# Fitting a nanobody to an XRE family regulator

A methionine, the first of two in a row, offers its flexible, greasy side chain from a helix of our target, an XRE family transcriptional regulator. Around it lie other nonpolar residues, acidic groups and arginines. What should a nanobody set against such a surface?

The target: MLPKKGKKLHLDEEDVAFAMMIAEALDTDLGRTHQGVKTAMRWTGASERSVKHWFAGSHAPRGRHLVALMRNSNPVLTRILVAAGRRDVLLALEVATLRSRLEAMLALLDQFSIDGAHDPARREA

The starting nanobody: QVQLVESGGGLVQAGGSLRLSCAASGFTVSDNAFGWYRQAPGKQRELVAAIRTSDSTFYADFVKGRFTISRGNAKNTVYLQMNSLSVEDTAVYYCATYIFNDGDGSIKGYWGQGTQVTVSS

Folding the sequences together gives this model.
Amino acid sequence: MLPKKGKKLHLDEEDVAFAMMIAEALDTDLGRTHQGVKTAMRWTGASERSVKHWFAGSHAPRGRHLVALMRNSNPVLTRILVAAGRRDVLLALEVATLRSRLEAMLALLDQFSIDGAHDPARREA
Amino acid sequence: QVQLVESGGGLVQAGGSLRLSCAASGFTVSDNAFGWYRQAPGKQRELVAAIRTSDSTFYADFVKGRFTISRGNAKNTVYLQMNSLSVEDTAVYYCATYIFNDGDGSIKGYWGQGTQVTVSS
């Protein structure tokens, strides 16, 4: 059995990697501003000290704080789903988003066709 | 094979400066976030500075403007310029990154071996 120091160093490596990943996602979403810290505090109910540690990458959010970040932050959710090996869920979400955008574009094009069928001169402004 | 190698540590008098280097191999520095961490004997590891993939930087409160993290992409190296050093800065300094393993979805952290910084009064 490794000494406590050796075991701590191994655990620290994995914990730090996760903390760095979350910090990167938070920076992507909110940036490194005081407003970003306040936003994450509102999302999670966590203290300013805890949130600053998350942005620093020195500590990772855990438990209900992590869930709250996933609820409110697409970059955090994306990173977690990738880390969990669930790129299939991400792909499904991206396809659904694309489909919604294409449907909106088709509806817009249909509106132009309907508007084109109406004589603009009839509106005589 | 991913590897990080720190260098530039040593003995320095209080008020002096050091520049730490973290040479990366097996991946590209410009594509990854990095952190410099330190650990003094009997203390928990703590973040000193980080640089994100966006080049946004973050510094621990105790840094107080004395340190600067930067990238040297041409040399595939990350730096920590440390100025105005005090005895409280004595620690082993580690650089770290994480790499996402697409094969099994895991996050793998990589650390260098550490470089000792000793500040004498």

All structures here are computed, and every verdict on binding is a prediction drawn from a modeled interface, not a measurement. Numbering runs sequentially along each chain and follows no antibody scheme.

## 1. S56N

What happens when a CDR2 serine becomes asparagine? Predicted affinity rises sharply, and S56N gives us the working design. The serine hydrogen-bonds to target D27. Asparagine keeps that bond, rests against D27 and also bonds to the backbone of target G31, probably because its amide reaches farther. Nearby, binder F58 gains contact with target F55.

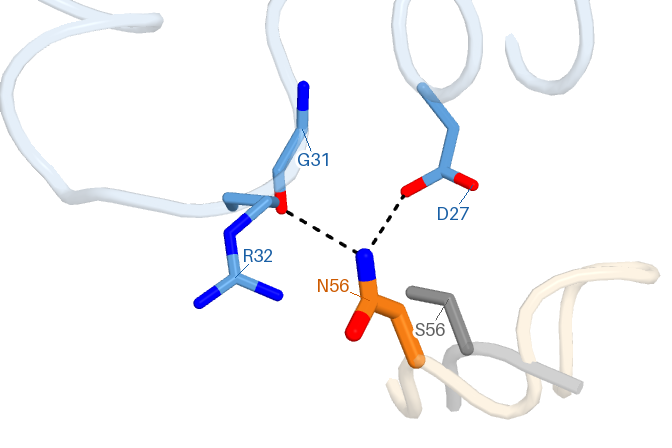
S56N beside target D27, G31 and R32, with the old side chain gray, the new one orange and target residues blue. Dashes in these pictures mark polar contacts in a single prediction; the discussion ignores those that don't recur across predictions.

## 2. R52S+F58H

Can CDR2 take smaller side chains at 52 and 58? This design is expected to be a far weaker binder, and we leave it. In the working design, R52 lies against target A23 and D27, and F58 against target F55 and A56. The variant cannot be placed reliably. Lost packing is a plausible cause, but we cannot divide the blame.

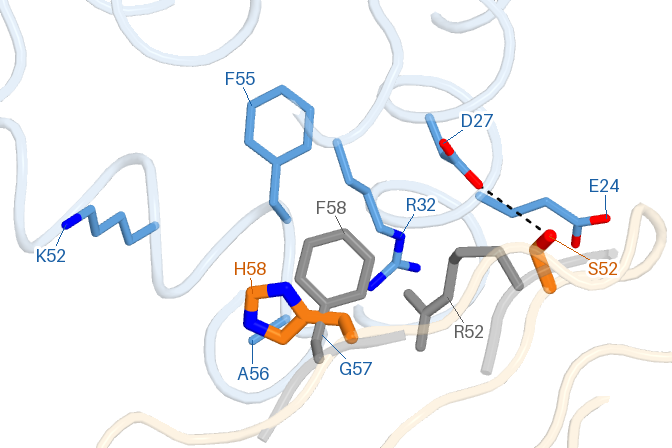
R52S+F58H near target E24, D27, F55 and A56.

## 3. D102E+G105R

What about a longer acid and a new arginine in CDR3? Predicted affinity holds about level, so neither is kept. The backbone of binder D102 hydrogen-bonds to target R87, whereas E102 finds no lasting partner. G105 only grazes the target, while R105 meets target G85 and bonds to its backbone. Loss and gain may cancel.

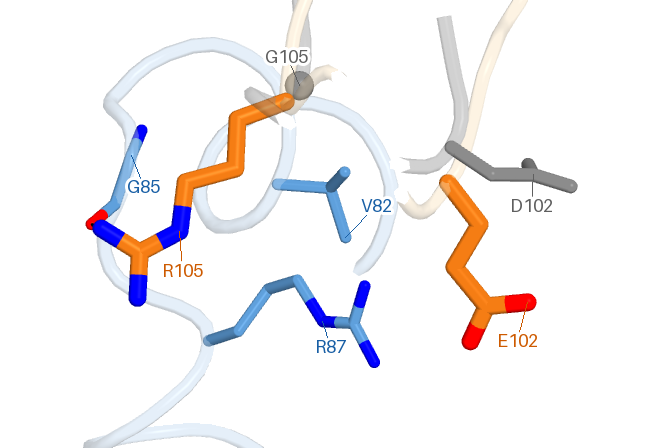
D102E+G105R with target V82, G85 and R87.

## 4. F58I

Can isoleucine stand in for the CDR2 phenylalanine? F58I is predicted to be severely damaging, and F58 stays. Its ring lies on target F55 and A56, and the variant has no dependable pose. Hydrophobicity alone seems insufficient here: a branched chain may fit badly where a flat ring sits.

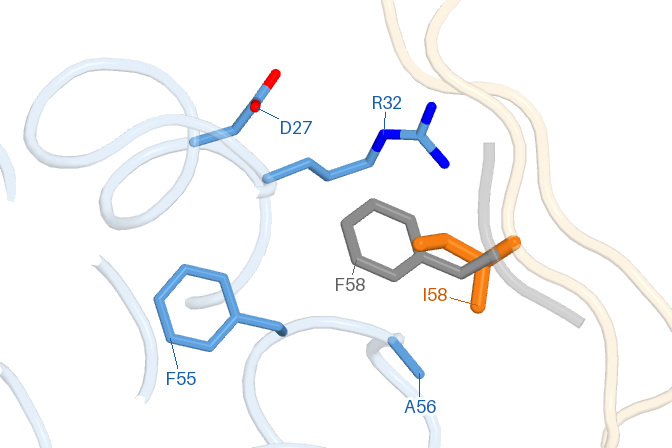
F58I beside target R32, F55 and A56.

## 5. G35P+R52P

Suppose proline enters both CDR1 and CDR2: what follows? Predicted affinity falls steeply, and the pair is dropped. Binder G35 only brushes target M20, while R52 leans on target A23 and D27. No trustworthy arrangement emerges afterward. Proline restricts the backbone and removes its hydrogen-bond donor, so either replacement could distort the nanobody itself.

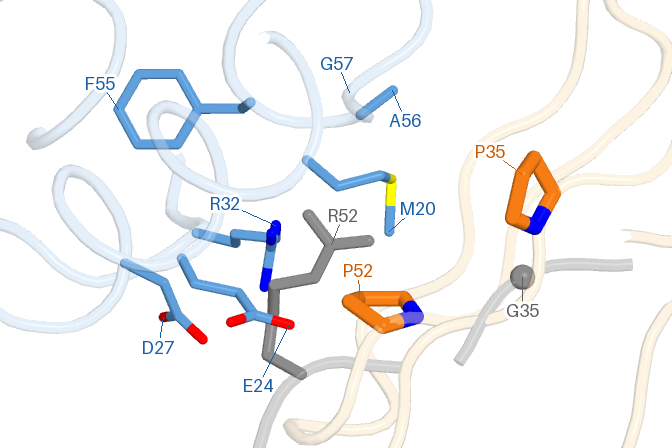
G35P+R52P near target M20, E24, D27 and F55.

## 6. F100L+G109A

How does CDR3 fare with leucine at 100 and alanine at 109? This is a better predicted binder, and it becomes the working design. Where F100 touches target V82, L100 reaches both V82 and A83. G109 hardly meets target E13 and A17, but alanine's methyl group settles on A17. Both replacements plausibly tighten the fit to small nonpolar helix residues, though neither is tested alone.

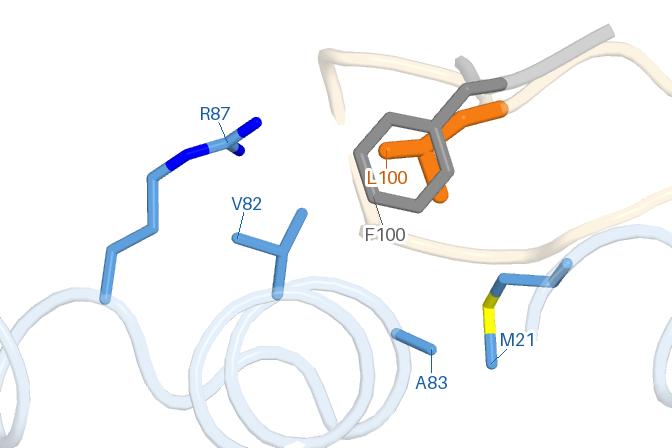
F100L among target M21, V82, A83 and R87.

## 7. T53N+Y98L

What do asparagine at CDR2 position 53 and leucine at CDR3 position 98 bring? They are predicted to destabilize the complex greatly, and we keep neither. T53 rests on target E24 and hydrogen-bonds to it through both backbone and side chain. Y98 covers target A17, M20 and M21 and bonds to R79. With no credible pose for the variant, disruption at either site could be responsible.

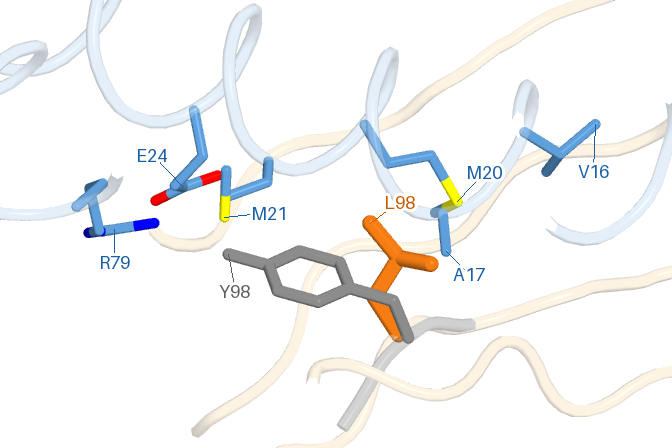
Y98L, with the variant laid onto the earlier design's pose, near target A17, M20, M21 and R79.

## 8. S54H+F58L

Is there room in CDR2 for histidine at 54 and leucine at 58? The result is a much poorer predicted binder, so the working design stands. S54 hydrogen-bonds to target D27, and F58 now contacts target R32, F55 and A56. The variant's placement is uncertain. Histidine may crowd the serine's site, or leucine may share isoleucine's difficulty.

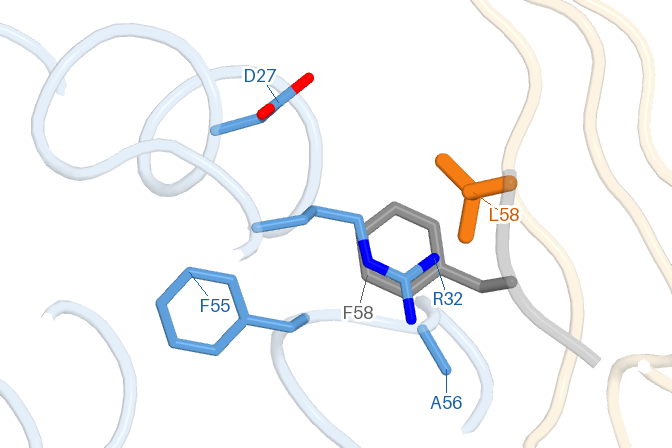
F58L next to target D27, R32, F55 and A56.

## 9. T97K

Does a positive charge at the base of CDR3 matter? T97K is predicted to be tolerated without benefit, and is not carried forward. Threonine and lysine alike only skim target M20, which suggests that this side chain contributes little to the interface.

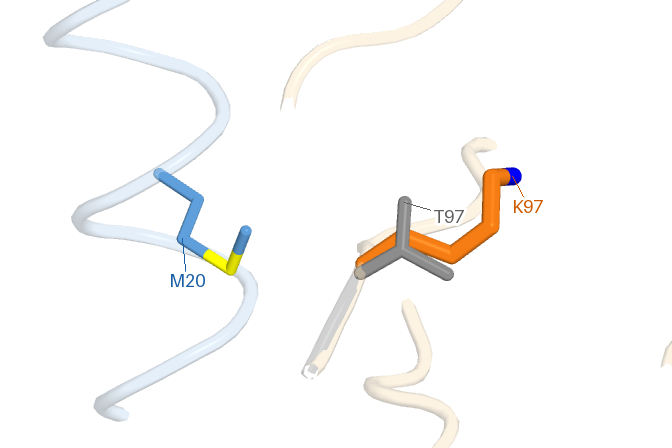
T97K beside target M20.

## 10. G105I

What if the CDR3 glycine at 105 acquires a nonpolar side chain? Predicted affinity is essentially unchanged, and glycine remains. G105 makes glancing contact with target V82 and A83, and I105 does no more with A83, A84 and G85. The added bulk apparently finds nothing to fill.

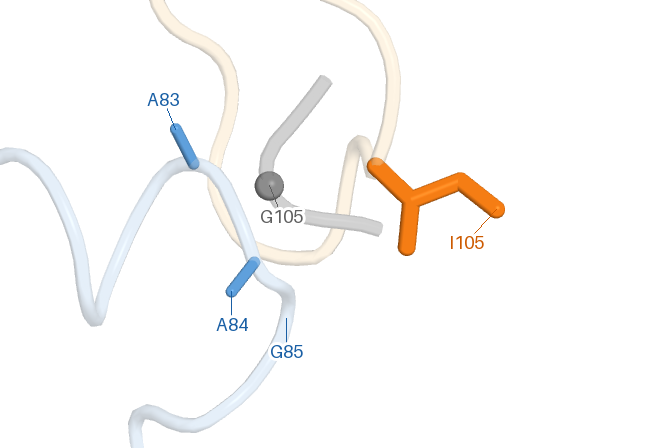
G105I, with the old binder laid onto the new pose, near target A83, A84 and G85.

## 11. F58I+Y98I

Can isoleucines replace the rings at 58 and 98 together? Predicted affinity falls a long way, and the design is set aside. F58 ordinarily meets target R32, F55 and A56, while Y98 spans target A17, M20 and M21 and bonds to R79. The new contacts cannot be modeled with confidence. Since F58I is predicted to be damaging alone, it could account for the whole loss.

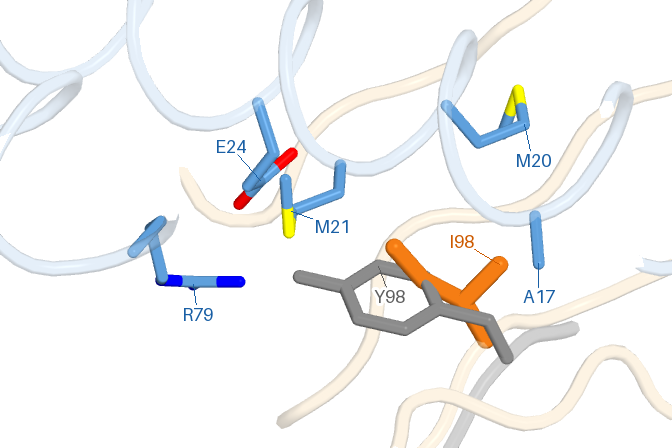
Y98I facing target A17, M20, M21 and R79.

## 12. F58N+Y98I

And if Y98I comes with asparagine at 58? This pair is predicted to be tolerated, roughly matching the working design without displacing it. N58 retains contact with target A56 alone. I98 still covers target A17, M20 and M21 but cannot bond to R79. Elsewhere, binder A33 gains contact with target E24, and binder R52 loses a bond to the backbone of target F55.

Only position 58 separates this design from the previous one, which points to I58 as the trouble there. A ring is evidently optional in this setting, and perhaps a flat amide fits where isoleucine cannot.

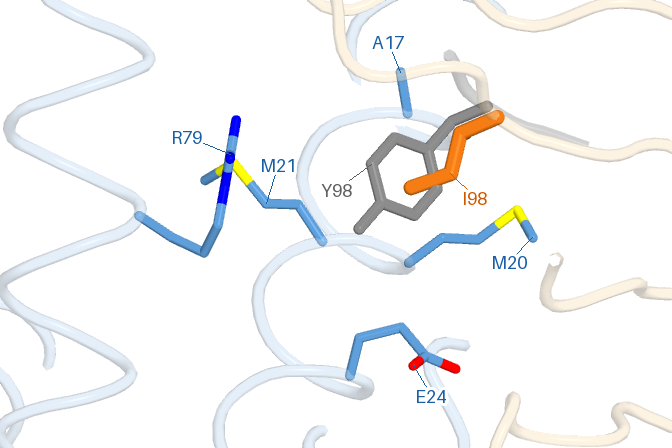
Y98I with target A17, M20, M21, E24 and R79.

## 13. F58Y+Y98E

What comes of tyrosine at 58 and glutamate at 98? The design is expected to bind about equally well, and is not adopted. Y58 preserves the ring's contacts and adds a hydrogen bond to target D27. E98 stays against target A17 and M20, gives up M21, and turns the hydrogen bond with R79 into a salt bridge. Polar gains may offset the reduced nonpolar cover.

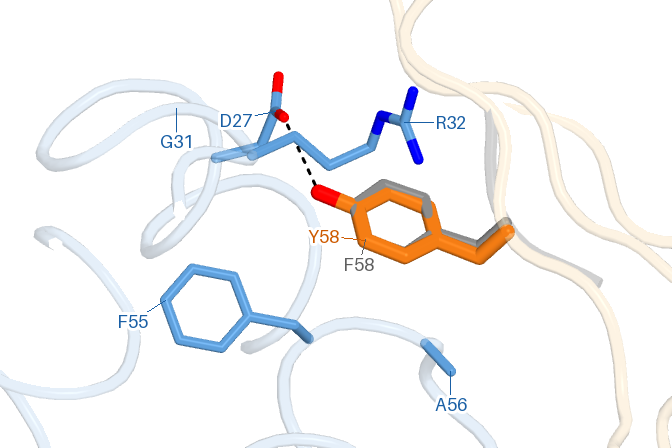
F58Y among target D27, R32, F55 and A56.

## 14. D102I+I107L

How does CDR3 respond to isoleucine at 102 and leucine at 107? The pair is predicted to stabilize the complex, and both enter the working design. The salt bridge from D102 to target R87 gives way to I102 lying against that arginine. L107 meets target A17, F18 and M21, just as I107 does. Binder Y98 trades its bond to target R79 for contact with E24, and binder L100 now reaches target R79.

Arginine has a hydrocarbon stem as well as a charge, so improved packing may outweigh the lost polar bonds. Neither replacement can claim the credit alone.

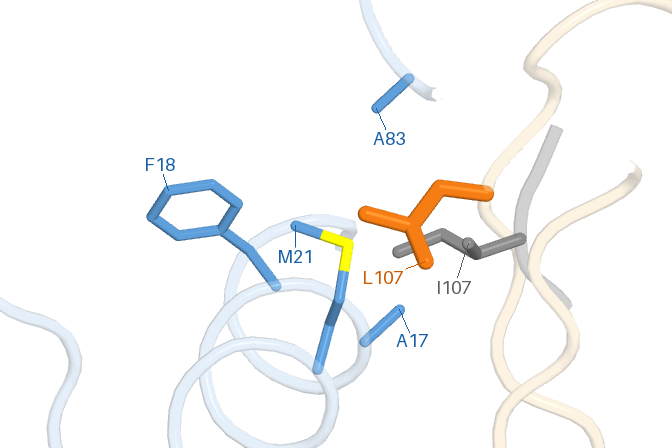
I107L against target A17, F18, M21 and A83.

## 15. T97F

Would an aromatic ring at CDR3 position 97 make a difference? Predicted affinity scarcely moves, and threonine stays. Like threonine and lysine, phenylalanine makes only marginal contact with target M20. Binder Y98 loses its contact with target E24, at no evident cost.

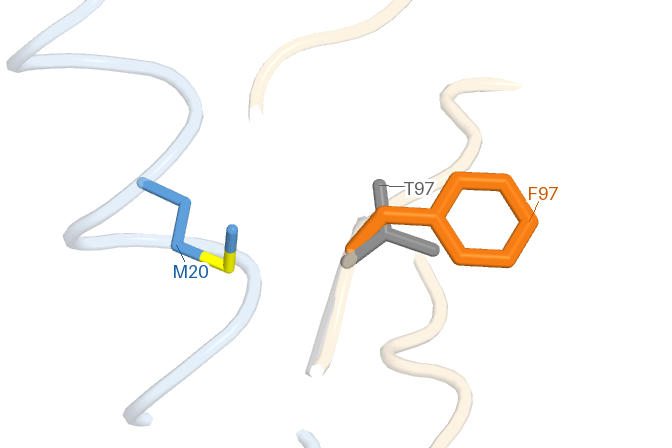
T97F near target M20.

## 16. A33V+L107H

What about valine at CDR1 position 33 with histidine at CDR3 position 107? We get a far poorer predicted binder and retain neither. A33 lightly brushes target M20 and E24, while V33 sits against E24. H107 leaves leucine's patch of target A17, F18 and M21 for A83. Binder W111 gains target E13, but binder Y98 loses target E24, and binder L100 loses target R79 and A83. A polar ring probably suits this greasy patch badly and unsettles CDR3, although valine may contribute.

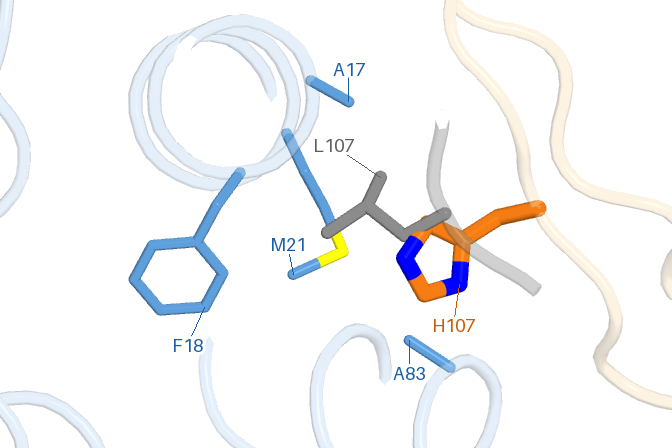
L107H with target A17, F18, M21 and A83.

## What does this target want?

The best of the series is design 14, carrying S56N+F100L+D102I+I107L+G109A. It is expected to be a much stronger binder than the start, and its interface is modeled with confidence.

Its sequence: QVQLVESGGGLVQAGGSLRLSCAASGFTVSDNAFGWYRQAPGKQRELVAAIRTSDNTFYADFVKGRFTISRGNAKNTVYLQMNSLSVEDTAVYYCATYILNIGDGSLKAYWGQGTQVTVSS

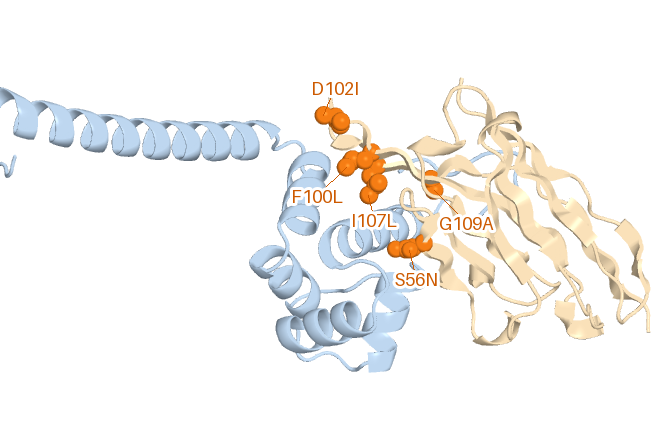
The whole final complex, with the target pale blue, the binder pale orange and side chains that differ from the start as orange spheres.

In CDR2, the predictions favor compact hydrogen-bonding side chains facing the target's acids: binder T53 at E24, and binder S54 and N56 at D27. S56N is the only gain traced to a single replacement. Binder R52 lies along target A23 and D27, while binder F58 covers target R32, F55 and A56. Tyrosine or asparagine at 58 is tolerated in the pairs tried.

In CDR3, they favor nonpolar packing. Binder Y98, L107 and A109 cover the target helix around A17 and M21, while binder L100 and I102 meet target R79, V82, A83 and R87. Position 98 also accepts isoleucine or glutamate alongside those tolerated changes at 58. From the framework, Y37 and W111 rest on target V16, and L47 on target A56 and S58.

The predictions argue most directly against isoleucine at binder position 58. Histidine at 107, prolines at 35 and 52, and replacements of R52, T53 or S54 also call for caution, though each is seen only in a pair. Extra bulk at 97 or 105 brings no predicted benefit.